Target, a serine protease from Rhodococcus opacus: MGLAVPINSTTRQIIAALVSAGRVRRAWLGIAGMQVPLPPKLQGRIGSKTGLQVAGVSPGSPAAEAGLRRGDIMVELDGKPIVTTTAVQRLMVEDAIDRQIEITVWRNGALVDVFARPRELAA

Starting antibody Fv: VH: EVQLVQSGAEVKKPGASVKVSCKASGYTITRYGMHWVRQAPGQGLEWIGGILPGHETKYYRRKFQGRVTMTADTSTSTVYMELSSLRSEDTAVYYCARMPYFEFSIKFYFDYWGQGTLVTVSS VL: DVQVTQSPSSLSASVGDRVTITCRSSQSLYSSDGDNSLSWYLHKPGKAPQLLIYDVSSRASGVPDRFSGSGSGTDFTLTISSLQPEDFATYYCLQAYNFTATFGQGTKVEIK

Here is the predicted structure of the unmutated complex.
Amino acid sequence: MGLAVPINSTTRQIIAALVSAGRVRRAWLGIAGMQVPLPPKLQGRIGSKTGLQVAGVSPGSPAAEAGLRRGDIMVELDGKPIVTTTAVQRLMVEDAIDRQIEITVWRNGALVDVFARPRELAA
Amino acid sequence: EVQLVQSGAEVKKPGASVKVSCKASGYTITRYGMHWVRQAPGQGLEWIGGILPGHETKYYRRKFQGRVTMTADTSTSTVYMELSSLRSEDTAVYYCARMPYFEFSIKFYFDYWGQGTLVTVSS
Amino acid sequence: DVQVTQSPSSLSASVGDRVTITCRSSQSLYSSDGDNSLSWYLHKPGKAPQLLIYDVSSRASGVPDRFSGSGSGTDFTLTISSLQPEDFATYYCLQAYNFTATFGQGTKVEIK
């Protein structure tokens, strides 16, 4: 097949099916996030205009065990700035599974480091 | 196909409570958010709050804090909104609405809507 | 809290007219991916609201291409390039920030 991959909801379903079939191993933290603008003072320190705000944390997840909290704004993960939700998704691959990952969040006016050990995303 | 089917119209007296149900089919409710929006007669749409069943997380607009409770029953794929201490200005059509997200990415828009439930509060 | 001001509150137009509705937010929604939590809905009496545009400019499935969205920062626009009889309705923008959402006041489009 020489056609380009369509960019639509069908493409997302195909990726989920590949994960379910064990073809692509993905790491799981157990958060739902929303991209938000960073406070202006923080933008200069991080080198990014945005971060990923934690909207929810699954009970018993790697994120919950690491002490991530609803309202945290994730700014760095595994030493890399978090600019988008896509950037986090790209970092949650096989080599992150069961590895201790440092996550930096903006919490209550300060940068806080937490350490998470992602699990394999279940099929 | 994705369907959101709400419970029937309710007539209530001031001071009472109402509980509206929204039964989802055609998808897994733990993979999406569910929100509630109302429209009083002659008024615009008003967002009330939402729930992320997969993260056991709830968000309420400030003016409803203390009077609204949203719950989910994953075994029946049903989300509930209960509004207490009803007043005449709570007379409105109440809609449930689905919010898509992937593990790391909330997309805060409402792609599917229930048919609406009229709640009338009169003495 | 995010304040969302939609204008105009109502308008009258003829079939074939170009219609422009604006939505202004008190808070900038800035995204390096171009993603913004702004969407547009159509609402007719007796029916559920219908998603028209998400992420500022993306048309929902089944929405005719005469509907387009644009904007950035705090200012956003819904355009109907050639108004049709079925387009008379009330239009709402929705903007989300910090786990909450706010609808604009609505724009009633009446066809002459």

Binder residues carry H: or L: for the heavy or light chain, and target residues have no prefix. Numbering is sequential along each chain. All structures and outcomes here are computed predictions, unverified by experiment.

The site centered on the target's strands around Ile31 to Pro37 and Gln53 to Val57. In the starting design, CDR-H3 lay between the first stretch and the helix bearing Thr85, Val88 and Gln89. CDR-H2 covered Ala55 to Pro59, while the light chain reached Pro37, Lys49, Gln53 and Thr84.

## Trial 1: L:Y30L

L:Tyr30 in CDR-L1 rested against Lys49. With L:Y30L, the design was predicted to be a poorer binder than the start, which was kept. The variant could not be placed reliably on the target, so any need for the aromatic ring remained an inference.

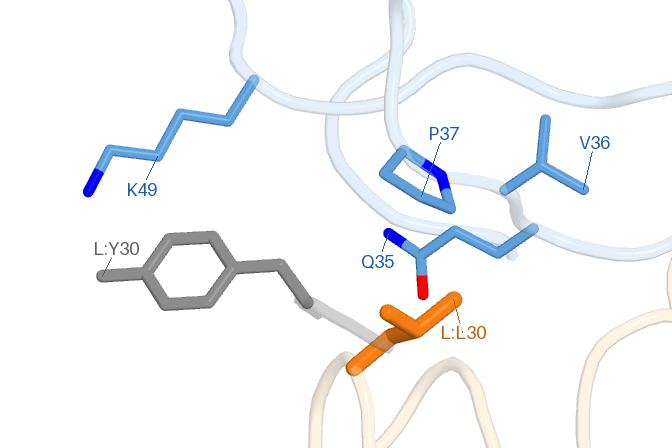
L:Y30L, with the old side chain gray, the new one orange, and the target's Gln35, Val36, Pro37 and Lys49 blue. The close-ups each come from a single predicted structure, whose polar contacts are dashed; some don't hold up in repeat predictions, and the text doesn't count them.

## Trial 2: H:Y59W + L:S37G

H:Tyr59 in CDR-H2 lay against Ala55 and Arg70 and hydrogen-bonded to the Ala55 backbone, while L:Ser37 grazed Met34. For this pair, predicted binding was steady, and neither replacement was kept. The tryptophan only brushed Ala55, and the glycine made no lasting contact. H:Thr57 took over the backbone bond, perhaps offsetting contacts lost along Val57 to Pro59.

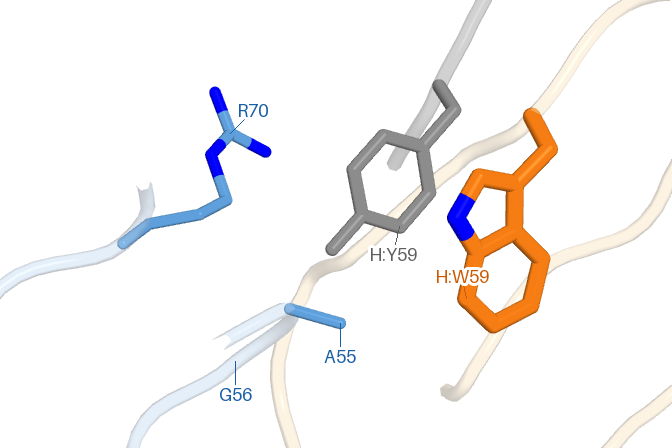
H:Y59W with the target's Ala55, Gly56 and Arg70.

## Trial 3: H:G54S + H:E103K

The backbone of H:Gly54 hydrogen-bonded to Ser58, and H:Glu103 in CDR-H3 leaned on Trp28. With both replaced, the binder was predicted to bind far more loosely, and the pair was dropped. No dependable pose emerged. Crowding at the glycine or reversal of the charge could have been responsible, but the trial did not separate them.

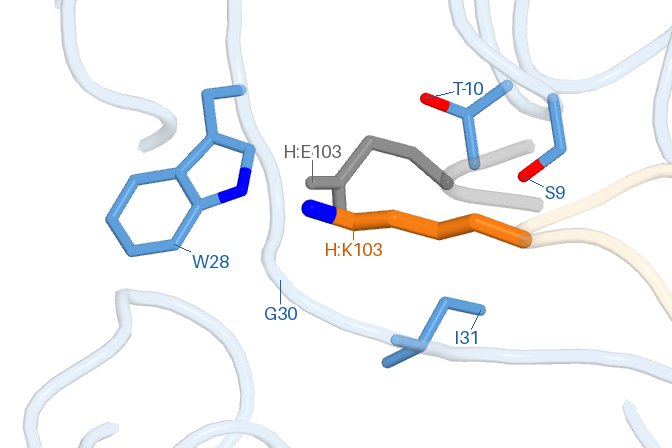
H:E103K with the target's Trp28, Gly30 and Ile31.

## Trial 4: H:K58T

H:Lys58 hydrogen-bonded to Arg70 through its backbone. Modeling suggested that, upon H:K58T, the binder retained its affinity, so the start remained the best design so far. Threonine made the same bond, which probably explained the tolerance, although L:Tyr97 lost touch with Pro37.

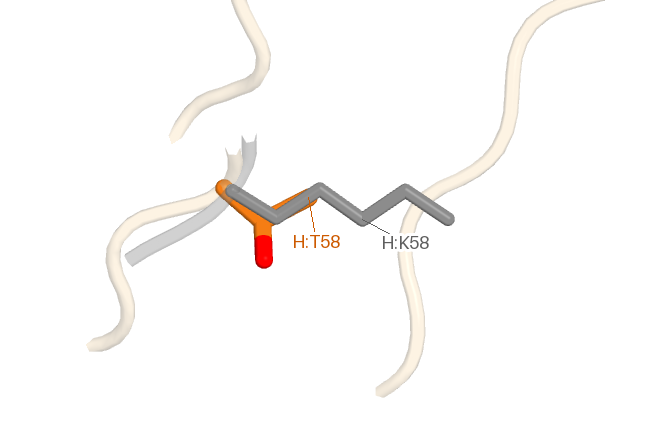
H:K58T, with no target residue near enough to draw.

## Trial 5: H:F102D

H:Phe102 in CDR-H3 sat against Arg12. Relative to the best design so far, predicted affinity was raised, and H:F102D was carried forward. Aspartate formed a salt bridge with Arg26 and a hydrogen bond to Gln89, suggesting that this polar, positively charged patch suited a carboxylate. H:Glu103 also gained a backbone bond with Gly33, while H:Tyr59 lost its Ala55 bond and Arg70 contact.

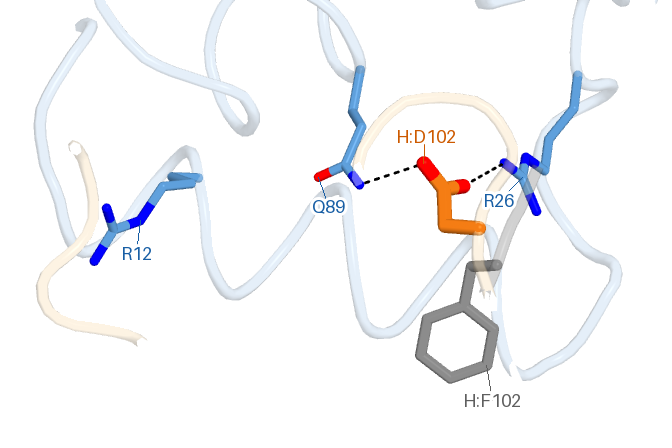
H:F102D with the target's Arg12, Arg26 and Gln89.

## Trial 6: L:N98F

L:Asn98 in CDR-L3 now only skimmed Met34 and Gln53. When L:N98F was introduced, the complex was predicted to be about as tight, and the replacement was set aside. The ring settled against Val36 and Pro37, and L:Asp35 gained a salt bridge with Arg12. H:Phe108 left Met34, possibly canceling those gains.

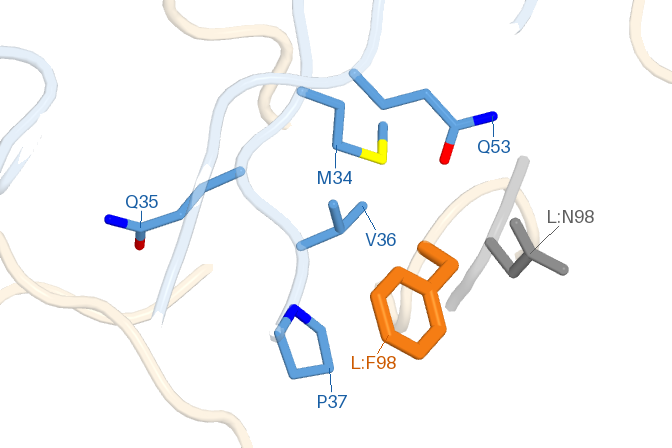
L:N98F with the target's Met34 to Pro37 and Gln53.

## Trial 7: H:H55V

H:His55 in CDR-H2 nestled among Ile31, Ala32, Gly56, Val57 and Ser58, hydrogen-bonding to the Ile31 backbone. H:H55V was predicted to give a better binder than the best design so far and was kept. Valine touched the same residues without the hydrogen bond, and H:Tyr101 gained contact with Ala32. A compact, nonpolar side chain probably fitted this surface at a lower cost of shedding water.

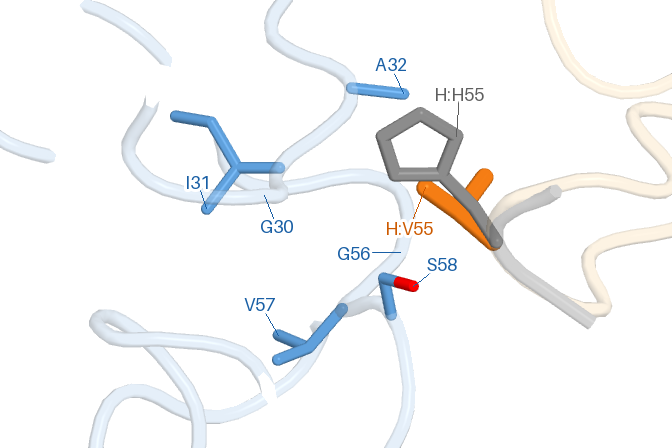
H:H55V with the target's Gly30 to Ala32 and Gly56 to Ser58.

## Trial 8: H:E103F

H:Glu103 touched Trp28 and Leu29, hydrogen-bonded to the backbone of Leu29, Gly30 and Ile31, and paired its own backbone with Gly33. For H:E103F, computed binding was lower, so glutamate stayed. Phenylalanine lay against Trp28 and Leu121 but made none of those bonds. The target's backbone amides likely favored an acceptor that the ring could not supply.

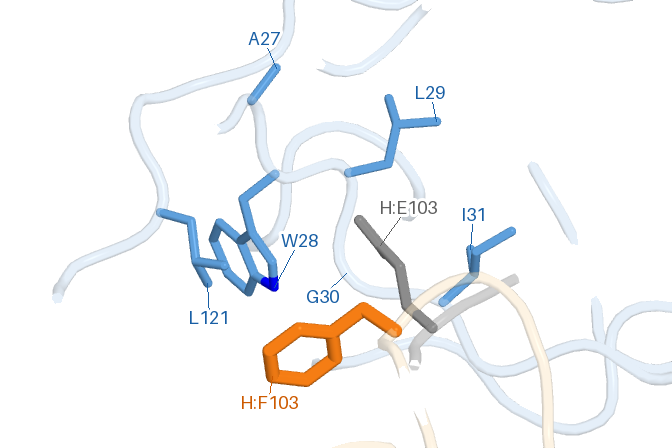
H:E103F with the target's Ala27 to Ile31 and Leu121.

## Trial 9: H:D102L

H:Asp102 held the salt bridge with Arg26 and the hydrogen bond to Gln89. With H:D102L, the binder was expected to bind more loosely, and aspartate was retained. Leucine lost both interactions and merely grazed Arg12. Together with the phenylalanine result, this pointed to a preference for charge and hydrogen bonding here.

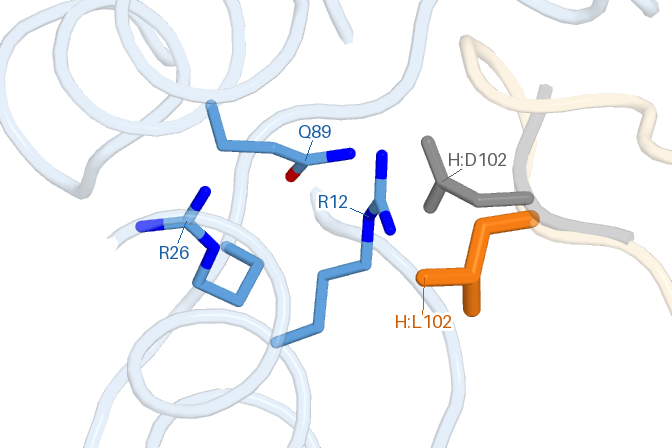
H:D102L with the target's Arg12, Arg26 and Gln89.

## Trial 10: H:R31W

H:Arg31 in CDR-H1 made only glancing contact with Leu121 and Ala122. Modeling suggested that, upon H:R31W, the binder lost a great deal of affinity, so arginine stayed. The variant had no reliable pose, and the sparse original contacts did not explain so large an effect.

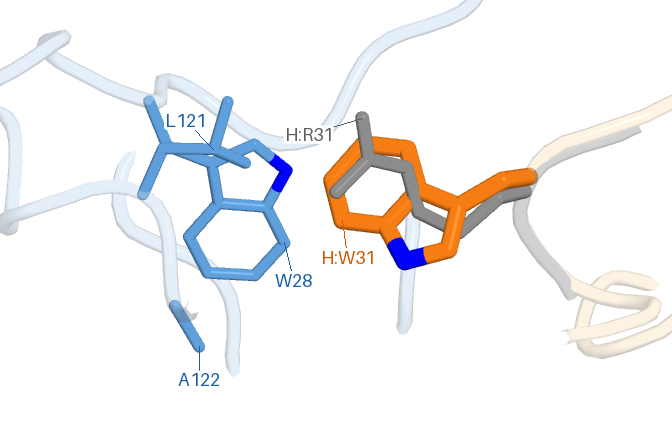
H:R31W laid onto the earlier design's pose, with the target's Trp28, Leu121 and Ala122.

## Trial 11: H:S105Q + H:I106F

H:Ser105 touched Thr85, while H:Ile106 lay along Ala32 to Met34 and paired its backbone with Gly33. Relative to the best design so far, predicted affinity was lowered, and both replacements were dropped. Glutamine hydrogen-bonded to Thr85, but phenylalanine kept only the Met34 contact. The added bulk may have disturbed the backbone pairing, though neither replacement was tested alone.

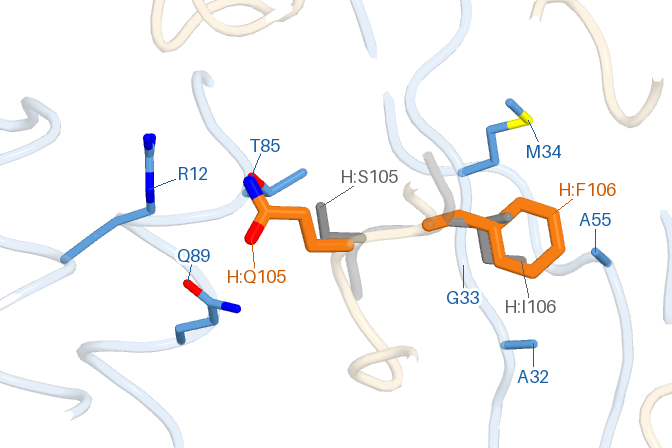
H:S105Q + H:I106F with the target's Ala32 to Met34, Thr85 and Gln89.

## Trial 12: L:F99Y

L:Phe99 in CDR-L3 rested on Met34 and Ala55. When L:F99Y was introduced, the modeled strength of the complex was essentially no different, and phenylalanine stayed. Tyrosine preserved both contacts and added a hydrogen bond to Gln53, which perhaps only replaced bonds to water.

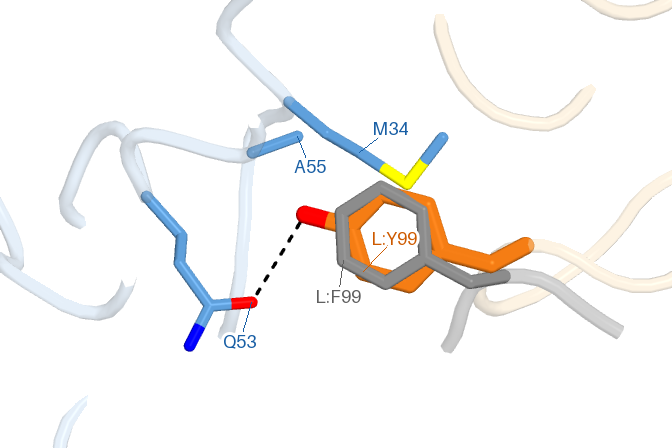
L:F99Y with the target's Met34, Gln53 and Ala55.

## Trial 13: H:F104V

H:Phe104 sat in a hydrophobic pocket formed by Leu29, Ile31, Leu52, Val88 and Met92. H:F104V was predicted to give a far poorer binder and was discarded. Valine made a backbone bond with Gly33 but reached only Val88 in the pocket, and H:Glu103 lost its bonds to Leu29 and Gly30. The large ring probably both filled the pocket and positioned its neighbor.

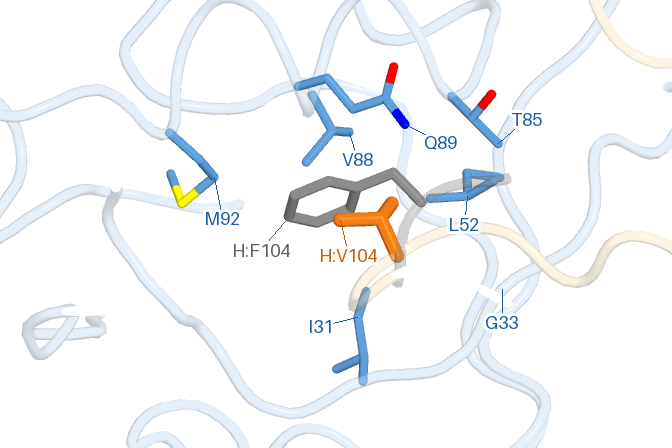
H:F104V with the target's Ile31, Gly33, Leu52, Val88 and Met92.

## Trial 14: H:K58W

H:Lys58 by now only brushed Arg70. For H:K58W, predicted binding was steady, and lysine was kept. Tryptophan found no stable contact with the target. As with threonine, the side chain here appeared to contribute little.

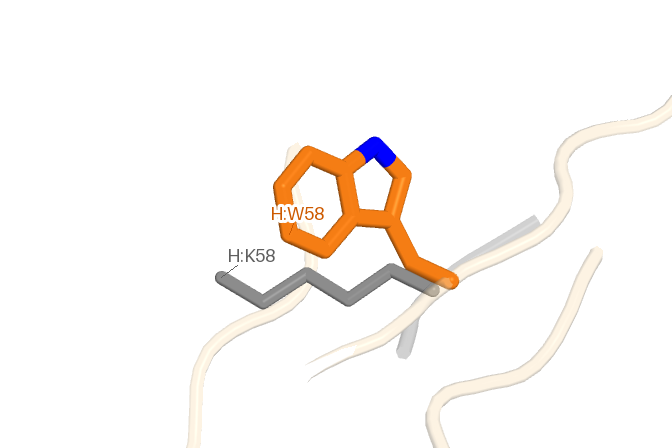
H:K58W, with no target residue within drawing range.

## Trial 15: H:I106L + L:N98F

H:Ile106 contacted Ala32 to Met34 and bonded to the Gly33 backbone, whereas L:Asn98 had no lasting target contact. With both replaced, the binder was predicted to bind more tightly, and the pair was kept. Leucine preserved the Gly33 bond and Met34 contact, while phenylalanine covered Met34, Val36 and Pro37. The two may have enclosed Met34 more effectively together. L:N98F had been neutral in an earlier design and H:I106L was never tried alone, so neither could take sole credit.

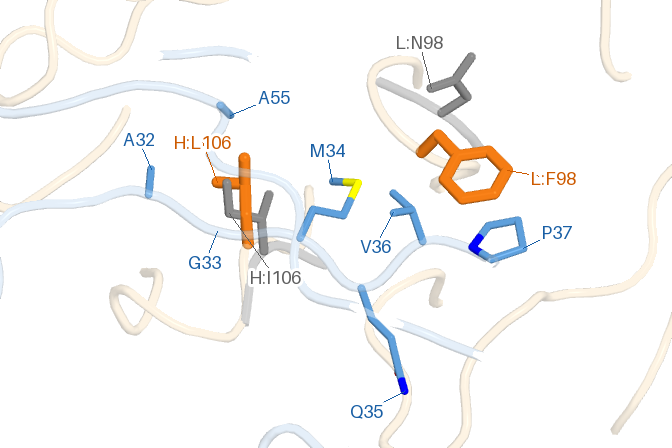
H:I106L + L:N98F with the target's Ala32 to Pro37 and Ala55.

## The best design overall

The best design carried H:H55V + H:F102D + H:I106L + L:N98F. It had a confidently modeled interface and was predicted to bind far better than the start.

Its sequence: VH: EVQLVQSGAEVKKPGASVKVSCKASGYTITRYGMHWVRQAPGQGLEWIGGILPGVETKYYRRKFQGRVTMTADTSTSTVYMELSSLRSEDTAVYYCARMPYDEFSLKFYFDYWGQGTLVTVSS VL: DVQVTQSPSSLSASVGDRVTITCRSSQSLYSSDGDNSLSWYLHKPGKAPQLLIYDVSSRASGVPDRFSGSGSGTDFTLTISSLQPEDFATYYCLQAYFFTATFGQGTKVEIK

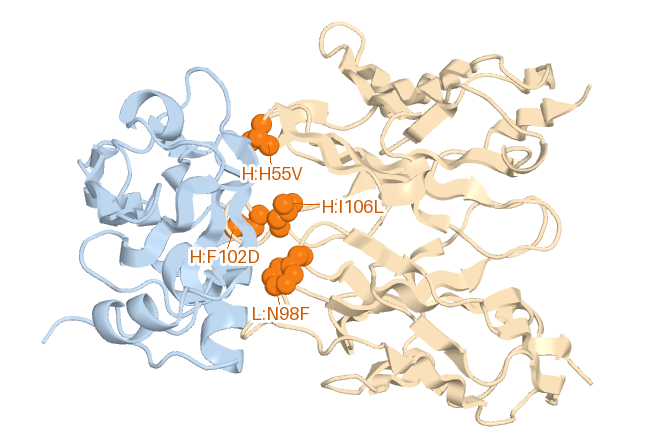
The final complex, with the target pale blue, the binder pale orange and side chains that differ from the start as orange spheres.

## What the predictions favored

CDR-H3 carried the core of the interface. The predictions favored aspartate at H:102 facing Arg26 and Gln89, glutamate at H:103 for the backbone of Leu29 to Ile31, and a large hydrophobic ring at H:104. Around this core they favored a small nonpolar residue at H:55, and leucine at H:106 combined with phenylalanine at L:98, with the backbone pairing to Gly33 intact. H:58 tolerated very different side chains, and L:99 accepted phenylalanine or tyrosine.

The predictions also favored keeping H:Arg31, which in the final design bonded to the backbone of Ala122 and Ala123, and L:Tyr30, which lay against Pro37 and Thr50. They argued against hydrophobic residues at H:102 or H:103, a small side chain at H:104, and the pairs H:G54S + H:E103K and H:S105Q + H:I106F.